The binder covers a mostly helical surface of a tyrosine-type recombinase/integrase from Bacillaceae, where a patch of aromatic and aliphatic side chains lies beside an exposed loop and a polar, charged rim.

Target sequence, possibly one domain of the protein: MEYHGINGDLIKQYITFKRSIGYALDNNYTFKMFDRFTIEQGGDFIGLTRELADKWAEKRPNESDVTQYKRVNDIINFSIYLKQLGYDTYIPRQLKSYQSTFTPYIFSKEQLVLFFTACDSIEIHRNSSIKFILPVLFRMIYGCGLRVNEALKLKNEDVNLDEGYIIVRETKNGSDRILPLSDSLKEICIQYKKGYLSKLPTFQYFFTQNNGKKYASDTVYKWFRKILL

Starting minibinder, 76 residues: MKEIIESLEKLEEFKDYAGAQMFIMFNYFKLAKSEDKNSKEQKRLIKLAKKHYKALDDEDKDLEEVVEELIEELES

Folding the sequences together gives this model.
């Protein structure tokens, strides 16, 4: 794929890197369009400004919400790659409205209410953090589409409640992901921090036990099955 | 529940939504558990659960063990 903009060589390097660690990138079209877009906007710098990112994010005629979300996500990941290489680039924010659209399609409203009501009603012995962690943890997994271990590894420094996003450190594909928090998920995380996390010493994990350890994923899957099944 | 899950399956752009795949997988296991043992519908639902487990593409051995236990319980 030939690229003609100032970011072109780095786009090629990014795609080559992702393929070398075992990912088949099907988004060559997105990066071709981004390269052309940067040229049309008069871009003569490496990376993104907020203004360029905002223009890239604007919905196009006849574009689905899913297509728009995906092409913005692709450029977020590329921007993280550039930042890791030391370039001064803005990291775009993901689209908030698309996150809301995903929530209704996984479960019926009734089933979501039942699942999270059961999470919120967990009764356990006083020495367990489960009742404080699981209601928020499962909402994060559902609302941001995370693997359980991705959510469990989430560090306090990677949860930005002021700006409404999280950073998922991805070892499999070699690129971090920035995922937006919906307004409702953000509020839930604020209450979790205020009502539980703030009463503990400063530990590294966002979903931390009283002693600073994270849960094993096996524990999370067992609780998920108990609540769902 | 089936209608919502099938709607998500049509949106291939959600490949990066591992959490959605996990929820779908477990819901198919739940539906399979409520069917008559070894029925045609139970076998179909188990096959769908396995499909979404593969799509989740998670190397977590704890998850693998949970999935194997569920399949063994339903198929034995």
């Amino acid at each position: 794929m030939e690229y003609h903009g100032i970011n072109g060589d780095l786009i090629k390097q990014y795609i080559t890197f992702k393929r070398s660690i075992g990912y088949a990138l099907d988004n060559n079209y997105t990066f071709k369009m981004f390269d052309r877009f940067t040229i049309e906007q008069g871009g003569d710098f490496i990376g993104l400004t907020r203004e360029l990112a905002d223009k890239w994010a604007e919905k196009r005629p006849n574009e689905s919400d899913v297509t728009q979300y995906k092409r913005v996500n692709d450029i977020i990941n590329f921007s993280i790659y550039l930042k890791q290489l030391g370039y001064d680039t803005y990291i775009p924010r993901q689209l908030k409205s698309y996150q809301s659209t995903f929530t209704p399609y996984i479960f019926s409203k009734e089933q979501l209410v039942l699942f999270f009501t059961a999470c919120d009603s967990i009764e356990i012995h006083r020495n367990s953090s489960i009742k404080f962690i699981l209601p928020v943890l499962f909402r994060m997994i559902y609302g941001c589409g995370l693997r359980v271990n991705e959510a469990l590894k989430l560090k306090n420094e990677d949860v930005n409640l002021d700006e409404g996003y999280i950073i998922v450190r991805e070892t499999k594909n070699g690129s971090d992901r920035i995922l937006p928090l919906s307004d409702s998920l953000k509020e839930i995380c604020i209450q979790y921090k205020k009502g539980y996390l703030s009463k503990l010493p400063t530990f590294q994990y966002f979903f931390t036990q009283n002693n600073g350890k994270k849960y094993a994923s096996d524990t999370v899957y067992k609780w998920f099955r108990k609540i769902l099944l | 529940m089936k209608e919502i899950i099938e709607s998500l399956e049509k949106l291939e752009e959600f490949k990066d939504y591992a959490g959605a795949q996990m929820f779908i997988m477990f819901n198919y296991f739940k539906l399979a558990k409520s069917e008559d043992k070894n029925s045609k519908e139970q076998k179909r639902l188990i096959k769908l659960a396995k499909k979404h487990y593969k799509a989740l593409d998670d190397e977590d051995k704890d998850l693998e063990e949970v999935v194997e236990e569920l399949i063994e319980e339903l198929e034995s």

All structures and binding outcomes here are computed predictions, not measurements. Each mutant is made from the best design so far, called the template, and substitutions always belong to the binder.

## Mutant 1: D60A, E69M

Asp60 hydrogen-bonds to target Asn149, Ser217 and Tyr221, and Glu69 forms a salt bridge with target Arg225. Against the template, this mutant ranks far lower for predicted binding. It has no reliable modelled placement; lost polar pairing at either position could be responsible.

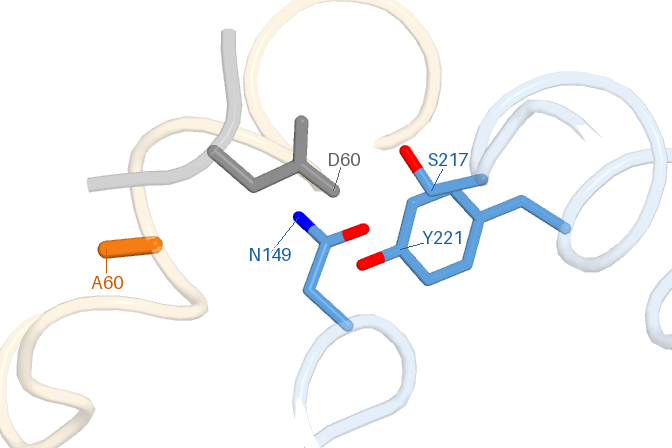
D60A overlaid on the template's pose, with the old side chain gray, the new one orange, and target Asn149, Ser217 and Tyr221 blue. Dashes in these pictures mark polar contacts in a single prediction; the description keeps to bonds found in a majority of the models.

## Mutant 2: D16S, D57A, D62E

Asp16 has no steady partner, Asp57 pairs with target Lys172, and Asp62 hydrogen-bonds to target Ser217 and the Asp218 backbone. The mutant complex is predicted to be looser than the template's. Its geometry is uncertain, but removing a salt bridge or lengthening a fitted side chain may be costly.

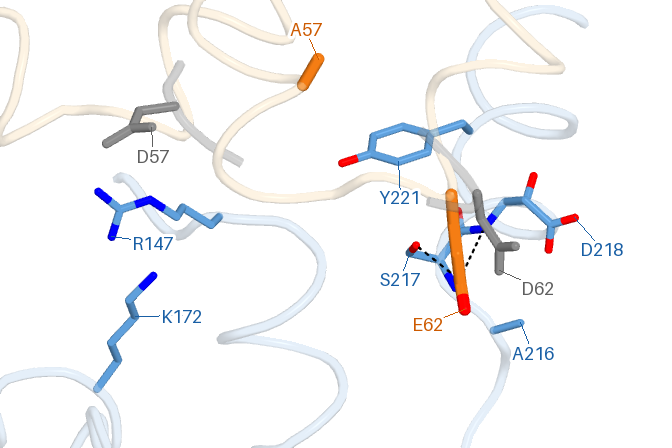
D62E and D57A with target Arg147, Lys172, Ser217 and Asp218.

## Mutant 3: A20Y, L70Y

Ala20 grazes target Ile106, and Leu70 rests against target Arg225. Next to the template, the mutant is expected to bind far worse. No dependable arrangement emerges, perhaps because tyrosine is too bulky at one or both sites.

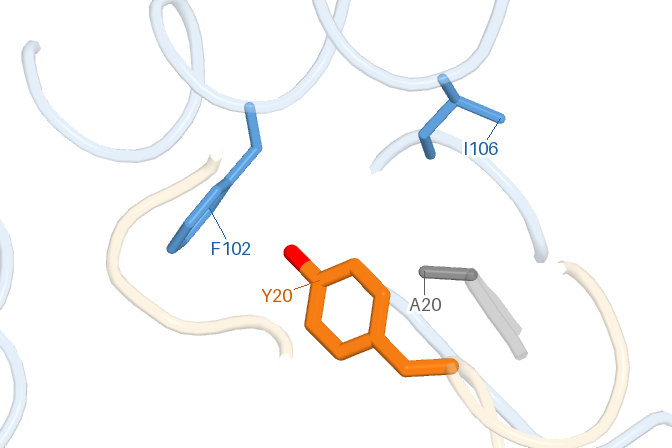
A20Y overlaid on the template's pose, with target Phe102 and Ile106.

## Mutant 4: A18E, F26Y

Ala18 touches target Arg147 and shares a backbone hydrogen bond with Gly145, while binder Phe26 lies against target Phe224, Arg225 and Leu228. The computed verdict is strongly detrimental. The new contacts are unresolved; glutamate may crowd the loop, or the added hydroxyl may suit its nonpolar surroundings poorly.

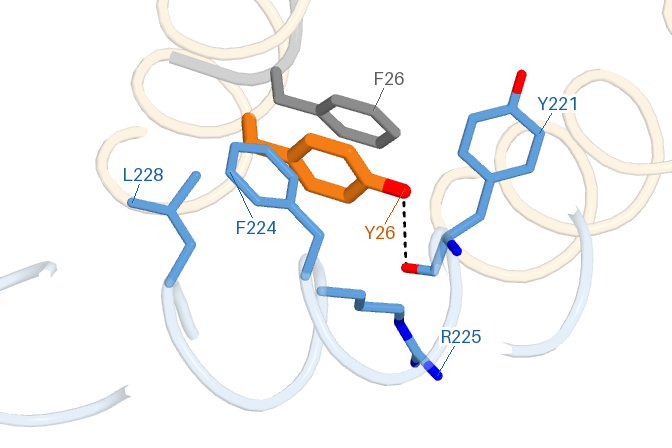
F26Y with target Tyr221, Phe224, Arg225 and Leu228.

## Mutant 5: D62R, L63Q

Asp62 hydrogen-bonds to target Ser217 but sits near the like-charged Asp218, and Leu63 touches target Tyr221. The predicted result is a large loss in binding, with no trustworthy placement. Any relief of charge repulsion is probably outweighed by lost hydrogen bonding or nonpolar packing.

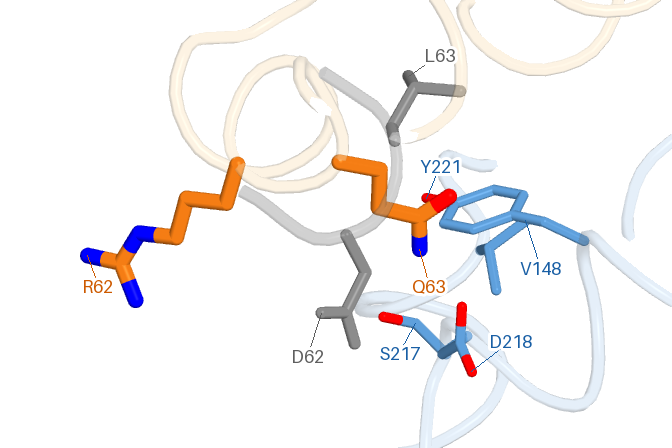
D62R and L63Q overlaid on the template's pose, with target Ser217, Asp218 and Tyr221.

## Mutant 6: F26N, K30Y

Phe26 covers target Phe224, Arg225 and Leu228, and Lys30 hydrogen-bonds to the backbone of that leucine. The mutant ranks far below the template in predicted binding. Its position is uncertain, and losing either the ring at 26 or the lysine's bond could explain the drop.

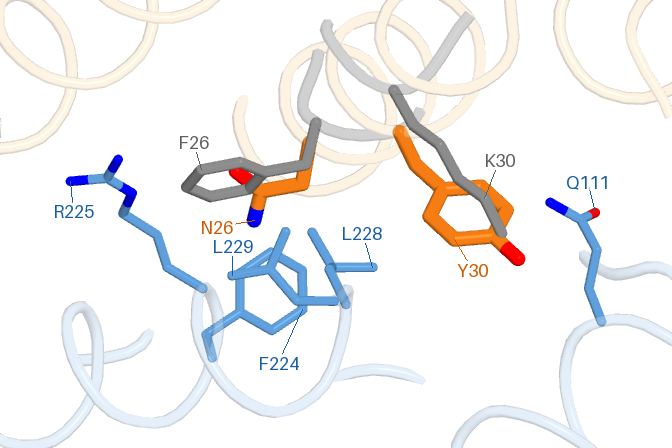
F26N and K30Y with target Phe224, Arg225, Leu228 and Leu229.

## Mutant 7: Y17N, L70I

Tyr17 leans on target Phe102 and Gly145, and Leu70 on target Arg225. The modelled complex is likely tighter, so this mutant becomes the template.

Asn17 hydrogen-bonds to the backbone of target Tyr142, and Ile70 keeps the arginine contact. The binder also shifts, pairing its Glu73 with target Arg225. The new polar contacts may help, although neither substitution is tested alone.

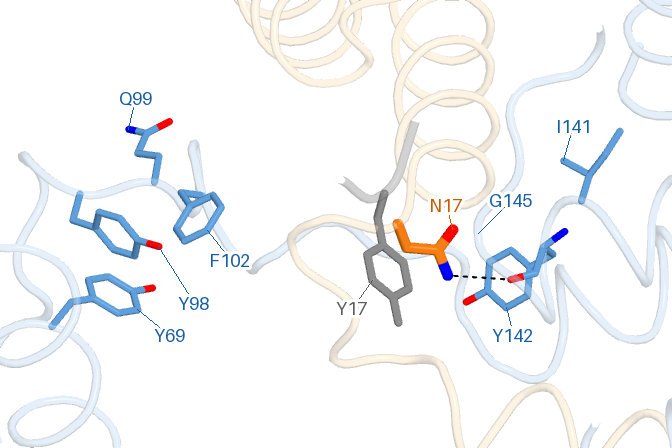
Y17N with target Phe102, Tyr142 and Gly145.

## Mutant 8: R44K, L56A, V66N

Arg44 makes no lasting contact, the Leu56 backbone hydrogen-bonds to target Arg147, and Val66 touches target Tyr221. The mutant is predicted to bind better than the template, and all three substitutions carry forward.

Asn66 hydrogen-bonds to target Asp218, Lys222 and Arg225, while Ala56 only brushes Arg147 and Lys44 stays unengaged. In the shifted pose, binder Glu69 adds a salt bridge to target Lys222. An amide plausibly suits this charged rim better than valine, though the credit belongs to the set.

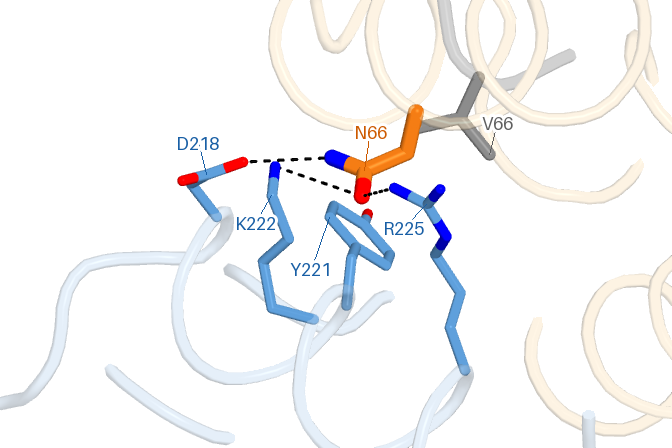
V66N with target Asp218, Tyr221, Lys222 and Arg225.

## Mutant 9: L8N, K10S

In this template Leu8 has no steady partner, and Lys10 touches target Phe102. The computed verdict is beneficial, making this mutant the template.

Neither new side chain holds on to the target, so local contacts do not explain the gain. The effect may be indirect: the binder resettles, with its Asn17 and Asn27 bonding to the target backbone at Tyr142 and Ile106, and its Tyr28 meeting Ile106.

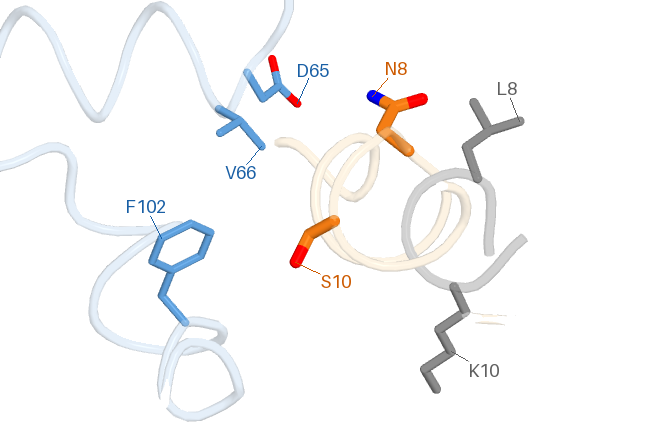
K10S and L8N, with the old binder overlaid on the new pose, beside target Asp65, Val66 and Phe102.

## Mutant 10: S7G, M22F, K30R

Ser7 lacks a steady contact, Met22 nestles against target Val148, Tyr221 and Phe224, and Lys30 bonds to the target Leu228 backbone. The predicted result is approximate parity, and the template stays.

Phe22 keeps methionine's partners, suggesting that either side chain fills the site. Arg30 loses the backbone bond but adds contact with target Gln111. Binder Asn17 also loses its hydrogen bond, with no evident net cost.

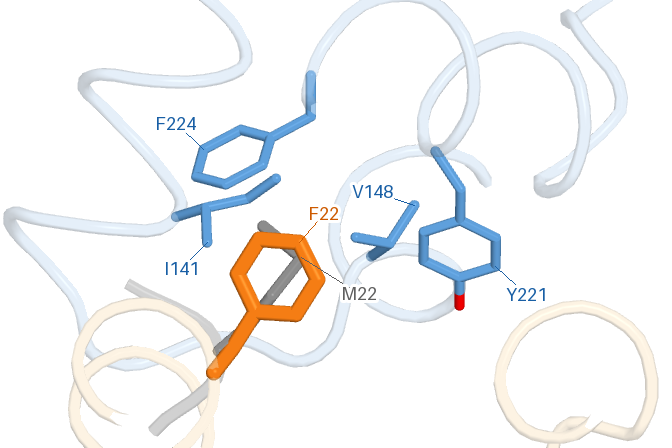
M22F with target Ile141, Val148, Tyr221 and Phe224.

## Mutant 11: A18T, E69R

Ala18 touches target Arg147, and Glu69 bridges target Lys222 and Arg225. Compared with the template, the mutant ranks far lower for predicted binding.

Arg69 trades those salt bridges for a like charge beside Arg225, a probable penalty. Thr18 still touches Arg147 but may also contribute, since neighbouring Gly19 loses its backbone bond to target Leu146.

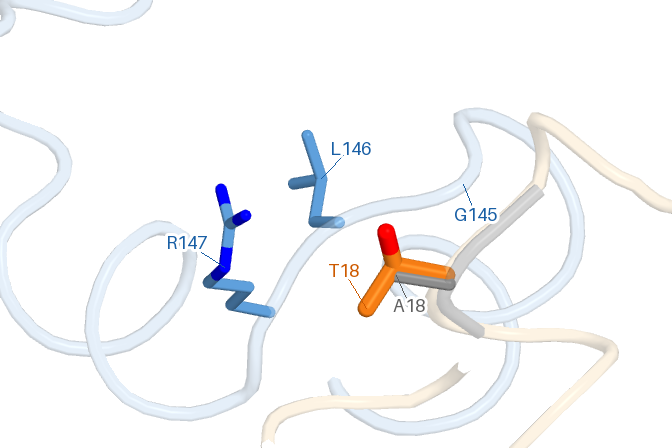
A18T, with the old binder overlaid on the new pose, beside target Gly145, Leu146 and Arg147.

## Mutant 12: I5L, N17T, M22W

Ile5 skims target Thr101 and Phe102, Asn17 bonds to the target Tyr142 backbone, and Met22 contacts target Val148, Tyr221 and Phe224. The modelled complex is likely looser than the template's.

Leu5 reaches target Leu112 and Val113, Trp22 adds target Phe138 and Ile141, and Thr17 lacks the hydrogen bond. More contact need not mean a better fit: the large indole may displace the binder, though its effect is not isolated.

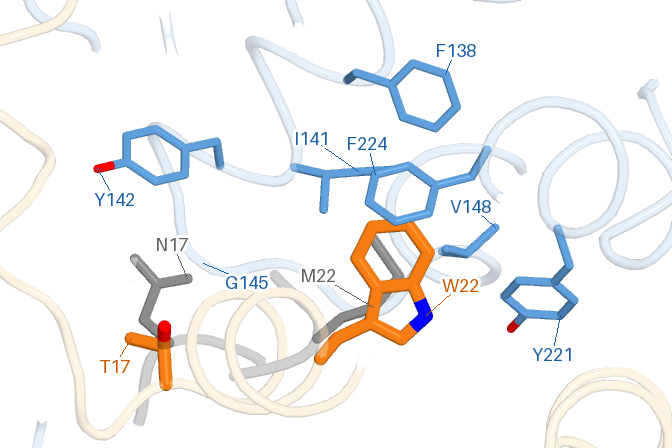
M22W and N17T with target Phe138, Ile141, Tyr142, Gly145 and Phe224.

## Mutant 13: F23M, F29L

Phe23 sits among target Phe107, Leu112, Phe115, Phe116, Tyr142 and Phe224, whereas Phe29 hardly reaches target Leu229. The mutant is expected to bind far worse than the template and cannot be placed reliably. Losing the well-enclosed ring at 23 is the likelier cause.

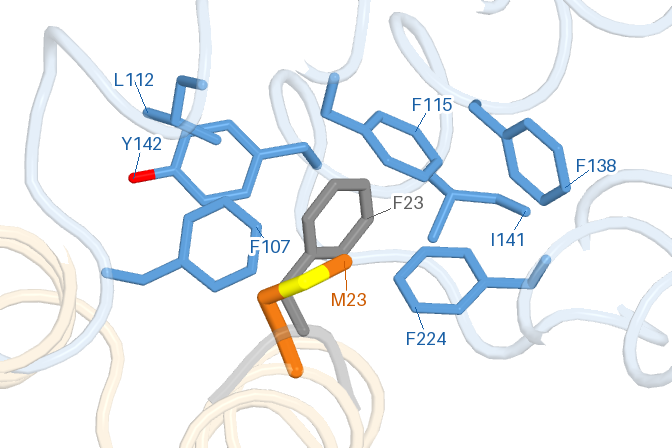
F23M overlaid on the template's pose, with target Phe107, Phe115, Tyr142 and Phe224.

## Mutant 14: K2Y, F23L, D60E

Lys2 has no stable contact, Phe23 fills the aromatic pocket, and Asp60 bonds to target Asn149, Ser217 and Tyr221. The computed verdict is strongly detrimental, and the geometry is unresolved. Leucine preserves hydrophobicity and glutamate preserves charge, so shape probably matters at one or both sites.

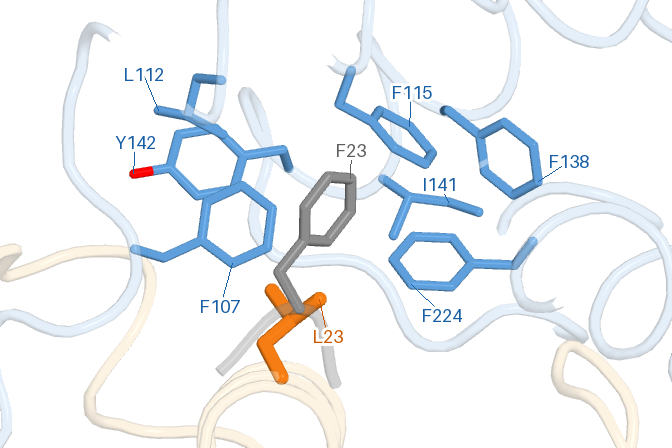
F23L overlaid on the template's pose, with target Phe107, Leu112, Tyr142 and Phe224.

## Mutant 15: N8L, A20I, N27A

Asn8 is unengaged, Ala20 touches target Tyr142, and Asn27 bonds to the target Ile106 backbone. The predicted result is a large loss in binding relative to the template.

Leu8 and Ala27 make no steady contact, Ile20 adds target Ile106, and binder Phe23 slips away from target Leu112 and Phe116. The missing hydrogen bond may matter, as may bulk at 20, which would agree with mutant 3.

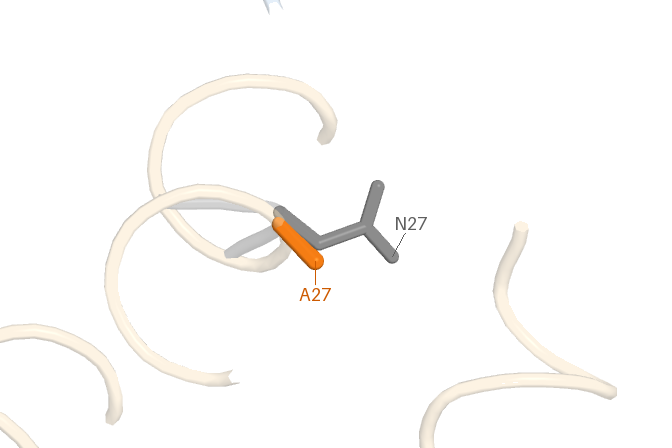
N27A, with the old binder overlaid on the new pose and no target residue near enough to draw.

## Mutant 16: S7G, K30R

Ser7 has no regular partner, while Lys30 touches target Leu228 and Leu229 and bonds to the Leu228 backbone. The mutant ranks about level for predicted binding, so the template stays.

Gly7 remains unengaged, and Arg30 keeps the packing without the bond, which therefore seems dispensable. Mutant 10 differs from this one only by M22F, so that substitution also appears neutral.

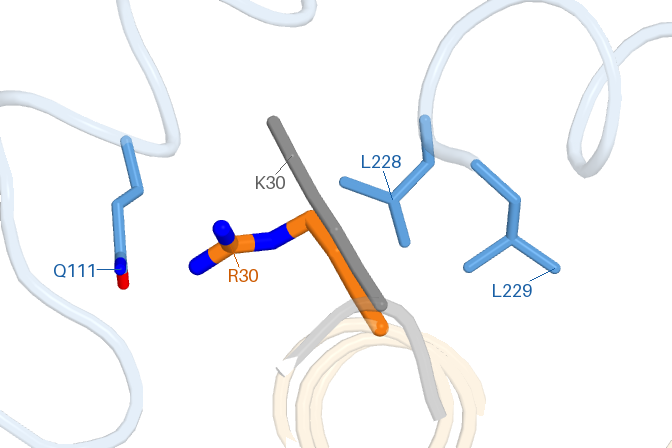
K30R with target Gln111, Leu228 and Leu229.

## What the target wants

The best design is mutant 9, carrying L8N, K10S, Y17N, R44K, L56A, V66N and L70I. Its interface is modelled with confidence, and its predicted binding is far better than the starting design's.

Final sequence: MKEIIESNESLEEFKDNAGAQMFIMFNYFKLAKSEDKNSKEQKKLIKLAKKHYKAADDEDKDLEENVEEIIEELES

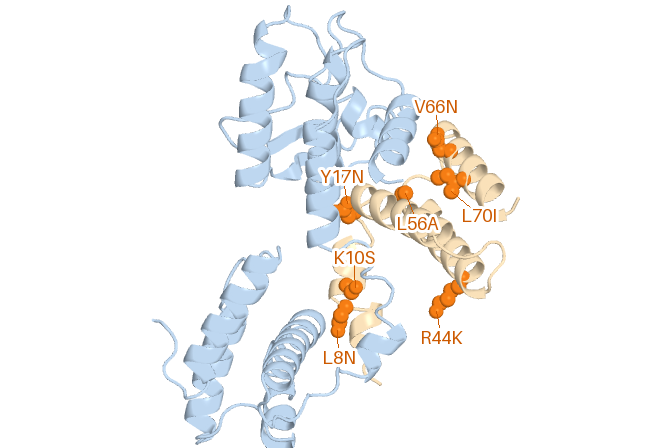
The final complex, with the target pale blue, the binder pale orange, and side chains that differ from the start as orange spheres.

On the hydrophobic patch, the predictions favor a binder helix with Phe23 in the aromatic pocket, Phe26 against target Phe224, and methionine or phenylalanine at 22. They also favor small binder residues at 18 to 20, near the target loop, and Asn17 and Asn27 facing the target backbone. Position 30 accepts lysine or arginine.

On the polar rim, they favor binder Asp60 and Asp62 around target Ser217, binder Leu63 on target Tyr221, and binder Asn66 and Glu69 facing target Lys222 and Arg225, with Ile70 alongside.

They disfavor larger residues at binder positions 18 and 20, tryptophan at 22, nonaromatic residues at 23, polar groups at 26, replacing the aspartates at 60 and 62, and positive charge at 69. Each of these warnings is inferred from substitutions made in combination.